# Minibinder variants against diphosphoinositol-polyphosphate diphosphatase

The target is diphosphoinositol-polyphosphate diphosphatase from Bdelloidea.

Target sequence: MCPFVDRRSQEEKQGIEICINFYYVYFFYNVIKLLIFLSEIEIEEKIKRSVFFVSVLRRIEMTGNNPLEKDDNKMRFFDDDGYRQRAACVCVRNQYEDEILLITSHRDKSSWIFPGGGVEPNESPHEAAHRELYEEAGVKGRILRELGIFENRERNHRTTVFVVYFEEEYDDWDDKRLIGRQRNWYHIKDVYSLLTNSKPSQLKFLEKFISTSPNRINLLHEISS

Starting binder: SEEEKQATKARLEAAINIRDYLIEELSKLPPDAPEEKKKAYKFAIKRFKLAIEYNEELLDKMD

In silico complex, binder last:
């Protein structure tokens, strides 16, 4: 119960509202502690099985909703074989497609990667691409083309990659505020080496982007030594 | 080690499940729900999305 409620006054209605607010703050305080624990430190298998994790999961289940028991006719964020759906963006600054938007990774701020993330419930990969671009980079644009679906068998996910034409850039965005995430426009010749050092698995996105670009010949010339 | 890799995969799976649960609960709120409640859900959802990203990057380094 809320520790600050005083039941002796005509303010019982106000006290009840304060208790409701404290309940939600207390609940999310514990979720935030778990989040920080998961994102800032490695967790061994025995910590995963700890009473703390079980109690957090049970509290979520006791609110009357269990994500694992969701209706099968809802929009799925997994493919039929259990692969997670993800979306990523190759965002271009101009019609020559020779300047590409990259963001810093969460774990390593010296690493530059394409914007992207998981498709959420009741969301299409197209919608996820727009959402992730806005959340991670503070950028809006229009999709020019889809590069395809790229599997990662070790991680059991499929990433749908889109080429996005830049339209708007905002000075304040979620990931800047929350983790100091940076964004920058890089010339195509620099992107290859950046991804090789940062996230080699995304090189296949870059290669497909170049091969489908209307400016393909010039892009290939610029990335050759 | 394989044990550390499996622990990281388990943390990642848990964070995904929690994030998706919170997104679903937010979508079920009535239109007149208190704004502080909506903000609390959005904040928690974002923190789990960041936890997911962190653990995915950690797995990439274990390969």

Every structure and binding outcome here comes from computational prediction rather than measurement.

1. A7I enlarges a residue in the binder's first helix that has no lasting target contact. If tested, this design should come out level with the parent sequence, which stays. The pose shifts, but I7 also finds no partner, so its extra bulk probably goes unused.

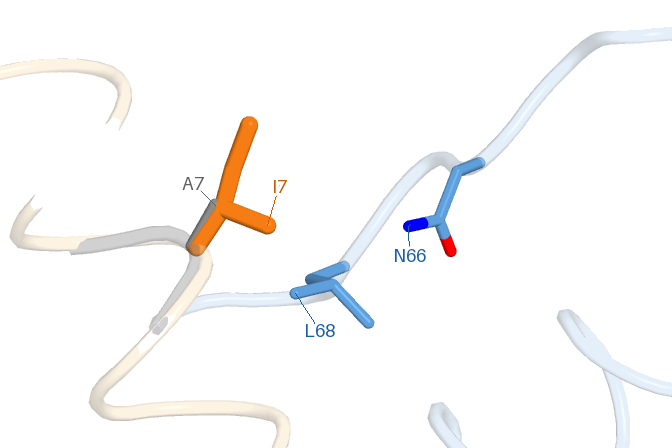
A7I near target N66 and L68, with the old binder overlaid on the new pose (old side chain gray, new orange, target residues blue). Throughout, dashed lines are the polar contacts of just the one model drawn; the text goes by what most predictions agree on, which may be fewer bonds.

2. Y54E+E56S alters the second helix, where Y54 rests against target S39, H106 and R107, and E56 forms salt bridges with target R84 and R86. With both in place, predicted binding is far weaker, and the pair is dropped. The binder cannot be placed reliably. Losing an aromatic surface, losing the salt bridges, or both could be responsible.

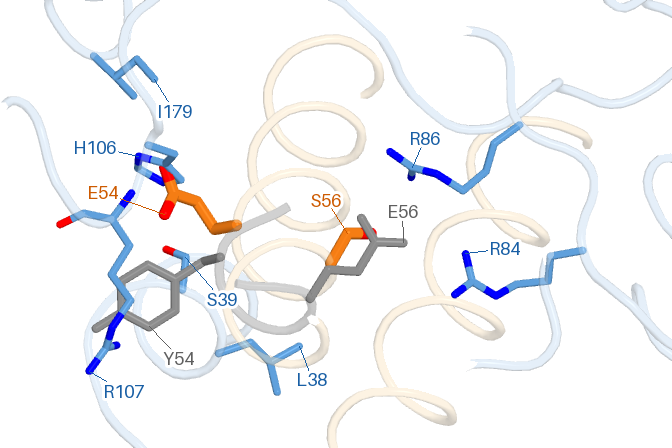
Y54E+E56S overlaid on the parent pose, near target R84, R86, H106 and R107.

3. R47Q+A51E changes an arginine lying against target L35 and an alanine grazing target L35 and L38. Predicted affinity holds steady, so the parent sequence stays. Neither new residue keeps a stable contact, and binder L50 leaves target L178, suggesting that these contacts contribute little in this pose.

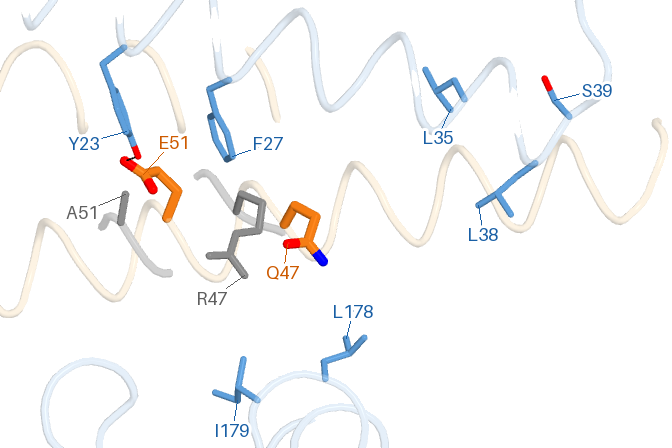
R47Q+A51E with target L35, L38 and L178.

4. L22H replaces a first-helix leucine with no consistent target partner. If tested, it should fall far behind the parent sequence, so L22 is kept. No reliable binding pose emerges. Target contacts do not explain this; the leucine may help hold the binder's helices together.

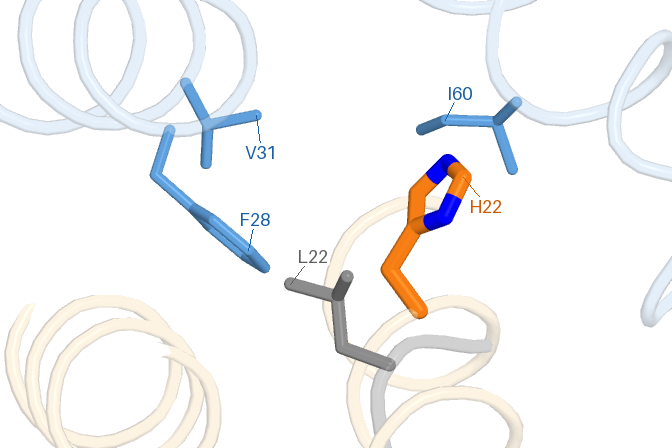
L22H overlaid on the parent pose, near target F28, V31 and I60.

5. A40I enlarges a second-helix alanine that sits against target F28. Modelled binding is about the same, and the mutation is not kept. In a shifted pose I40 meets target L35 instead, apparently trading one hydrophobic contact for another.

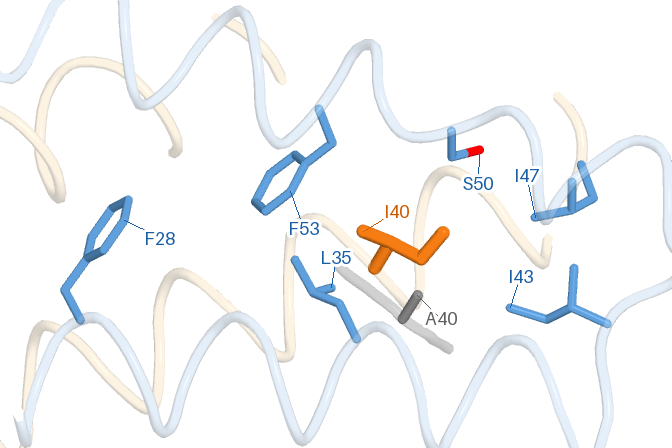
A40I with target F28 and L35.

6. L59I+D63M modifies the binder's C-terminal end. L59 touches target R155 and hydrogen-bonds to it through the backbone, while D63 pairs with that arginine close to acidic target E154. Expected affinity holds steady, and the parent sequence stays. I59 still touches target R155, and M63 meets target E154. Relief of charge repulsion may offset the lost polar bonds.

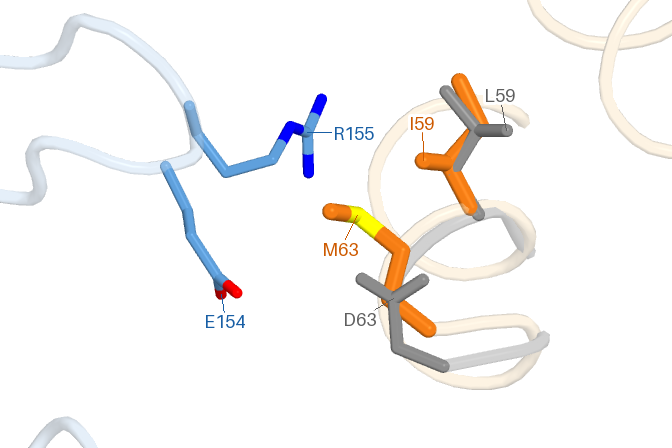
L59I+D63M near target E154 and R155, with the old binder overlaid on the new pose.

7. A40K puts a charge in place of the alanine beside target F28. The design should come out level with the parent sequence, which is retained. K40 has no stable partner; binder I18 gains target F53 while binder F48 loses target V31. Tolerating both isoleucine and lysine, position 40 seems peripheral.

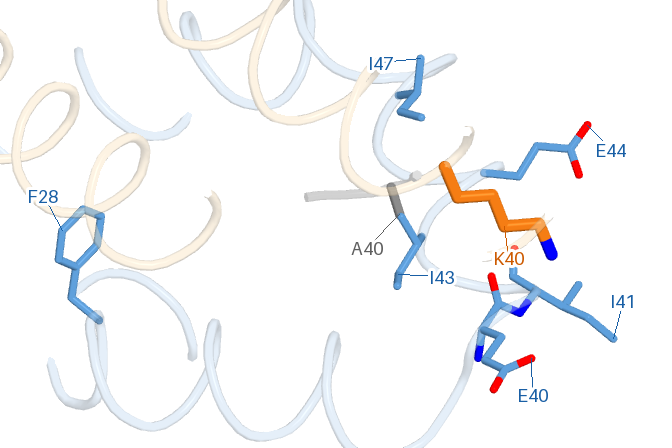
A40K with target F28, E40 and E44.

8. R47L+F48L replaces the arginine against target L35 and the phenylalanine against target V31 and L34. Predicted binding is about the same, and neither mutation is kept. L47 only brushes target I32, L48 has no lasting contact, and binder E57 loses its hydrogen bond to the target H106 backbone. This hydrophobic patch again appears to add little.

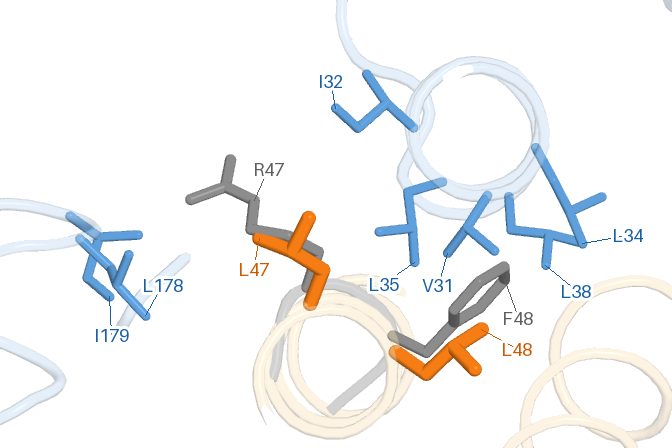
R47L+F48L with target V31, I32, L34 and L35.

9. A10Q+R19Y modifies the first helix, where A10 has no regular partner and R19 grazes target V119. Predicted affinity rises sharply, and this becomes the parent sequence. Q10 stays free, while Y19 lies against target F53. As the pose shifts, binder D20 and K49 gain salt bridges to target R84 and E132 respectively, and binder S27 meets target P121. Binder I16 leaves target R84, and binder I23 leaves target E120 and P121. Aromatic packing may favor a pose with better charge pairing, though neither mutation is isolated here.

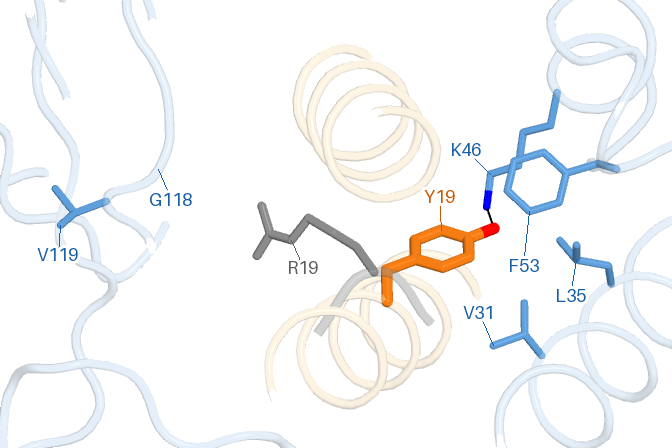
R19Y with target F53 and V119.

10. E24I replaces a first-helix glutamate resting against target M75. If tested, it should come out ahead of the parent sequence, and it is carried forward. I24 contacts target F77, and the shifted pose brings binder F43 against target L178. A branched hydrocarbon probably suits the aromatic ring better than a carboxylate does.

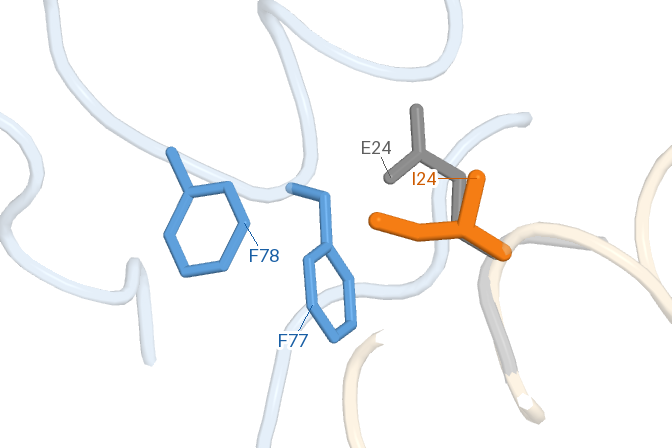
E24I near target F77 and F78, with the old binder overlaid on the new pose.

11. F43E+E56D changes the phenylalanine against target L178 and a glutamate that pairs with target R84, touches target R155 and hydrogen-bonds to target H157. Computed binding is weaker, and the pair is dropped. E43 merely grazes target L178, and D56 only skims target R86, R155 and H157. A charge facing leucine and an acid too short for its salt bridge are both plausible causes.

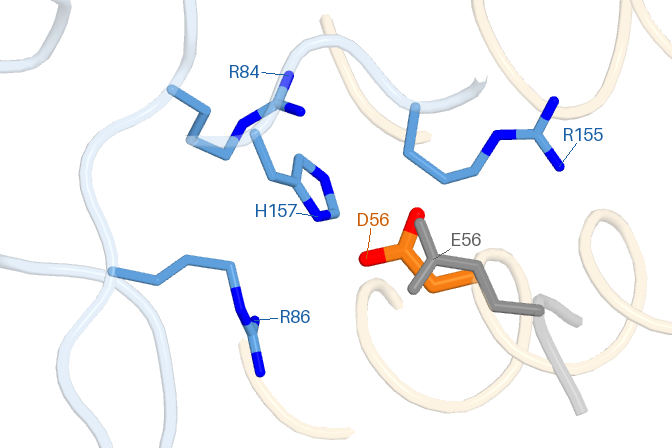
E56D with target R84, R86, R155 and H157.

12. F43L+K46R modifies two residues touching target L178, with K46 also forming salt bridges to target E135 and D175. Predicted affinity rises, and both are carried forward. L43 and R46 preserve these contacts, R46 adds bridges to target E132 and E136, and binder I18 meets target F27. Arginine's broad charged group probably spans the acidic cluster better despite nearby target R131 and R181, though L43 may also contribute.

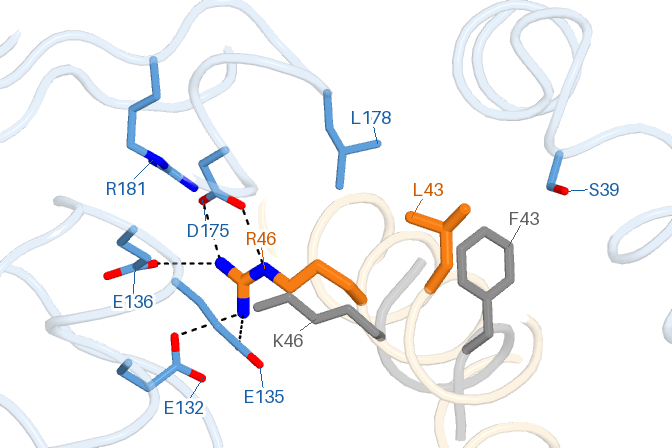
F43L+K46R with target E132, E135, E136, D175 and L178.

13. Q10A+N17A trims two first-helix residues that lack steady target partners. The design should come out level with the parent sequence, which stays. Neither alanine engages the target, although binder Y21 gains target F52. Since Q10 seems dispensable, R19Y is the likelier source of the gain in design 9.

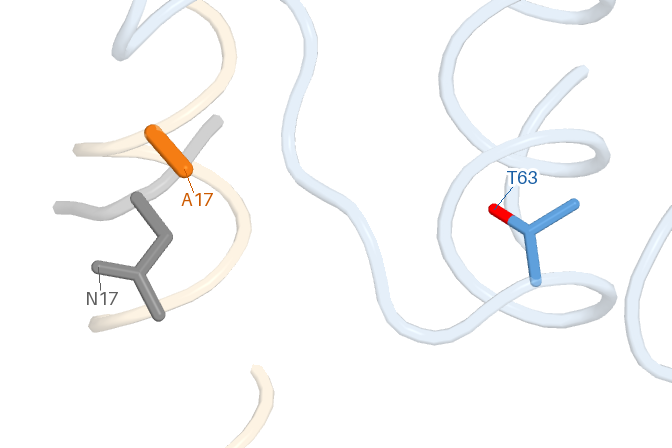
N17A with target T63.

14. E57Y+L58E replaces two residues lying against target R107; E57 also hydrogen-bonds to target S105 and the backbone of target H106 and R107. With both in place, predicted binding is weaker, and the pair is dropped. Both still touch target R107, and E58 forms a salt bridge with it, but the hydrogen bonds vanish and binder K49 loses its packing against target E120. The new charge pair probably cannot make up for these losses.

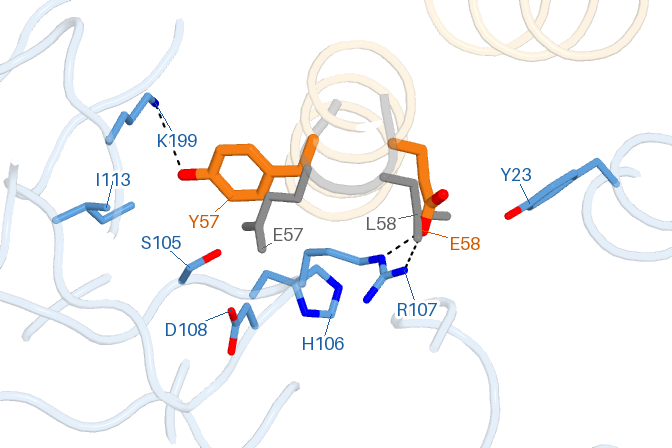
E57Y+L58E with target S105, H106 and R107.

15. K49Y removes a lysine that pairs with target E120 and E132 and hydrogen-bonds to the target G118 backbone. Expected affinity falls, so K49 stays. Y49 lies against target G118 and E120 and bonds to the target V119 backbone. Binder I52 gains target R84, but binder D20, R46 and E56 lose contacts with target F77, L178 and R84 respectively. This acidic site appears to favor a positive charge over a ring.

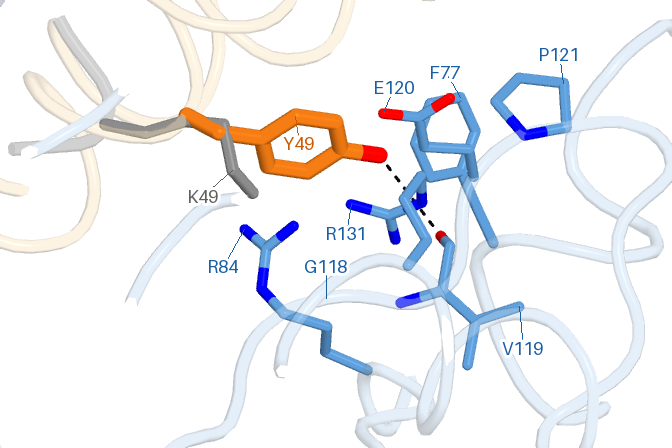
K49Y with target G118, V119 and E120.

16. E25Y+L59W replaces a glutamate with no stable target contact and a leucine that now only brushes target R155. If tested, it should come out behind the parent sequence, which is retained. Y25 stays free and W59 settles against target R155. Binder I24, E56 and E57 gain contacts, but binder I18, I23 and D63 lose interactions with target F27, F77 and R155 respectively. The shifted pose may cost more than it gains, though the contacts give no clear cause.

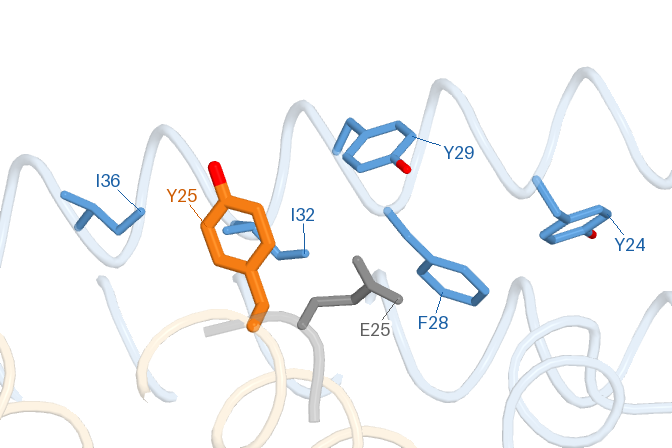
E25Y with target Y24, F28 and Y29.

Design 12 is the best overall, with predicted binding far stronger than that of the starting binder. It carries A10Q+R19Y+E24I+F43L+K46R.

Final binder: SEEEKQATKQRLEAAINIYDYLIIELSKLPPDAPEEKKKAYKLAIRRFKLAIEYNEELLDKMD

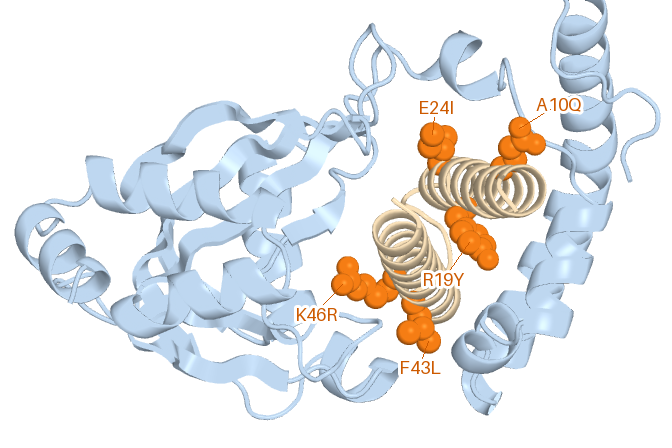
The final complex, with the target pale blue, the binder pale orange and side chains that differ from the start as orange spheres.

The predictions favor a second helix that matches the target's charges. Arginine at binder position 46 faces target E132, E135, E136 and D175, and lysine at 49 faces target E120 and E132. Glutamates at binder positions 53, 56 and 57 engage target R181, R84 and the S105–R107 loop respectively. Binder Y54 and L58 lie along that loop, while binder L43 and L50 give target L178 nonpolar partners.

On the first helix, the predictions favor a hydrophobic residue at 24 against target L68 and F77, with an acid at 20 for target R84. Tyrosine at 19 also seems worth keeping, although it has no steady contact in the final model. Binder positions 7, 10, 17, 40, 47, 48 and 51 tolerate the changes tried.

They disfavor histidine at binder position 22 and tyrosine at 49. Paired mutations also argue, less specifically, against acids at 43 or 54, shorter side chains at 56, losing the hydrogen bonds at 57, and adding aromatic bulk at 25 and 59 together.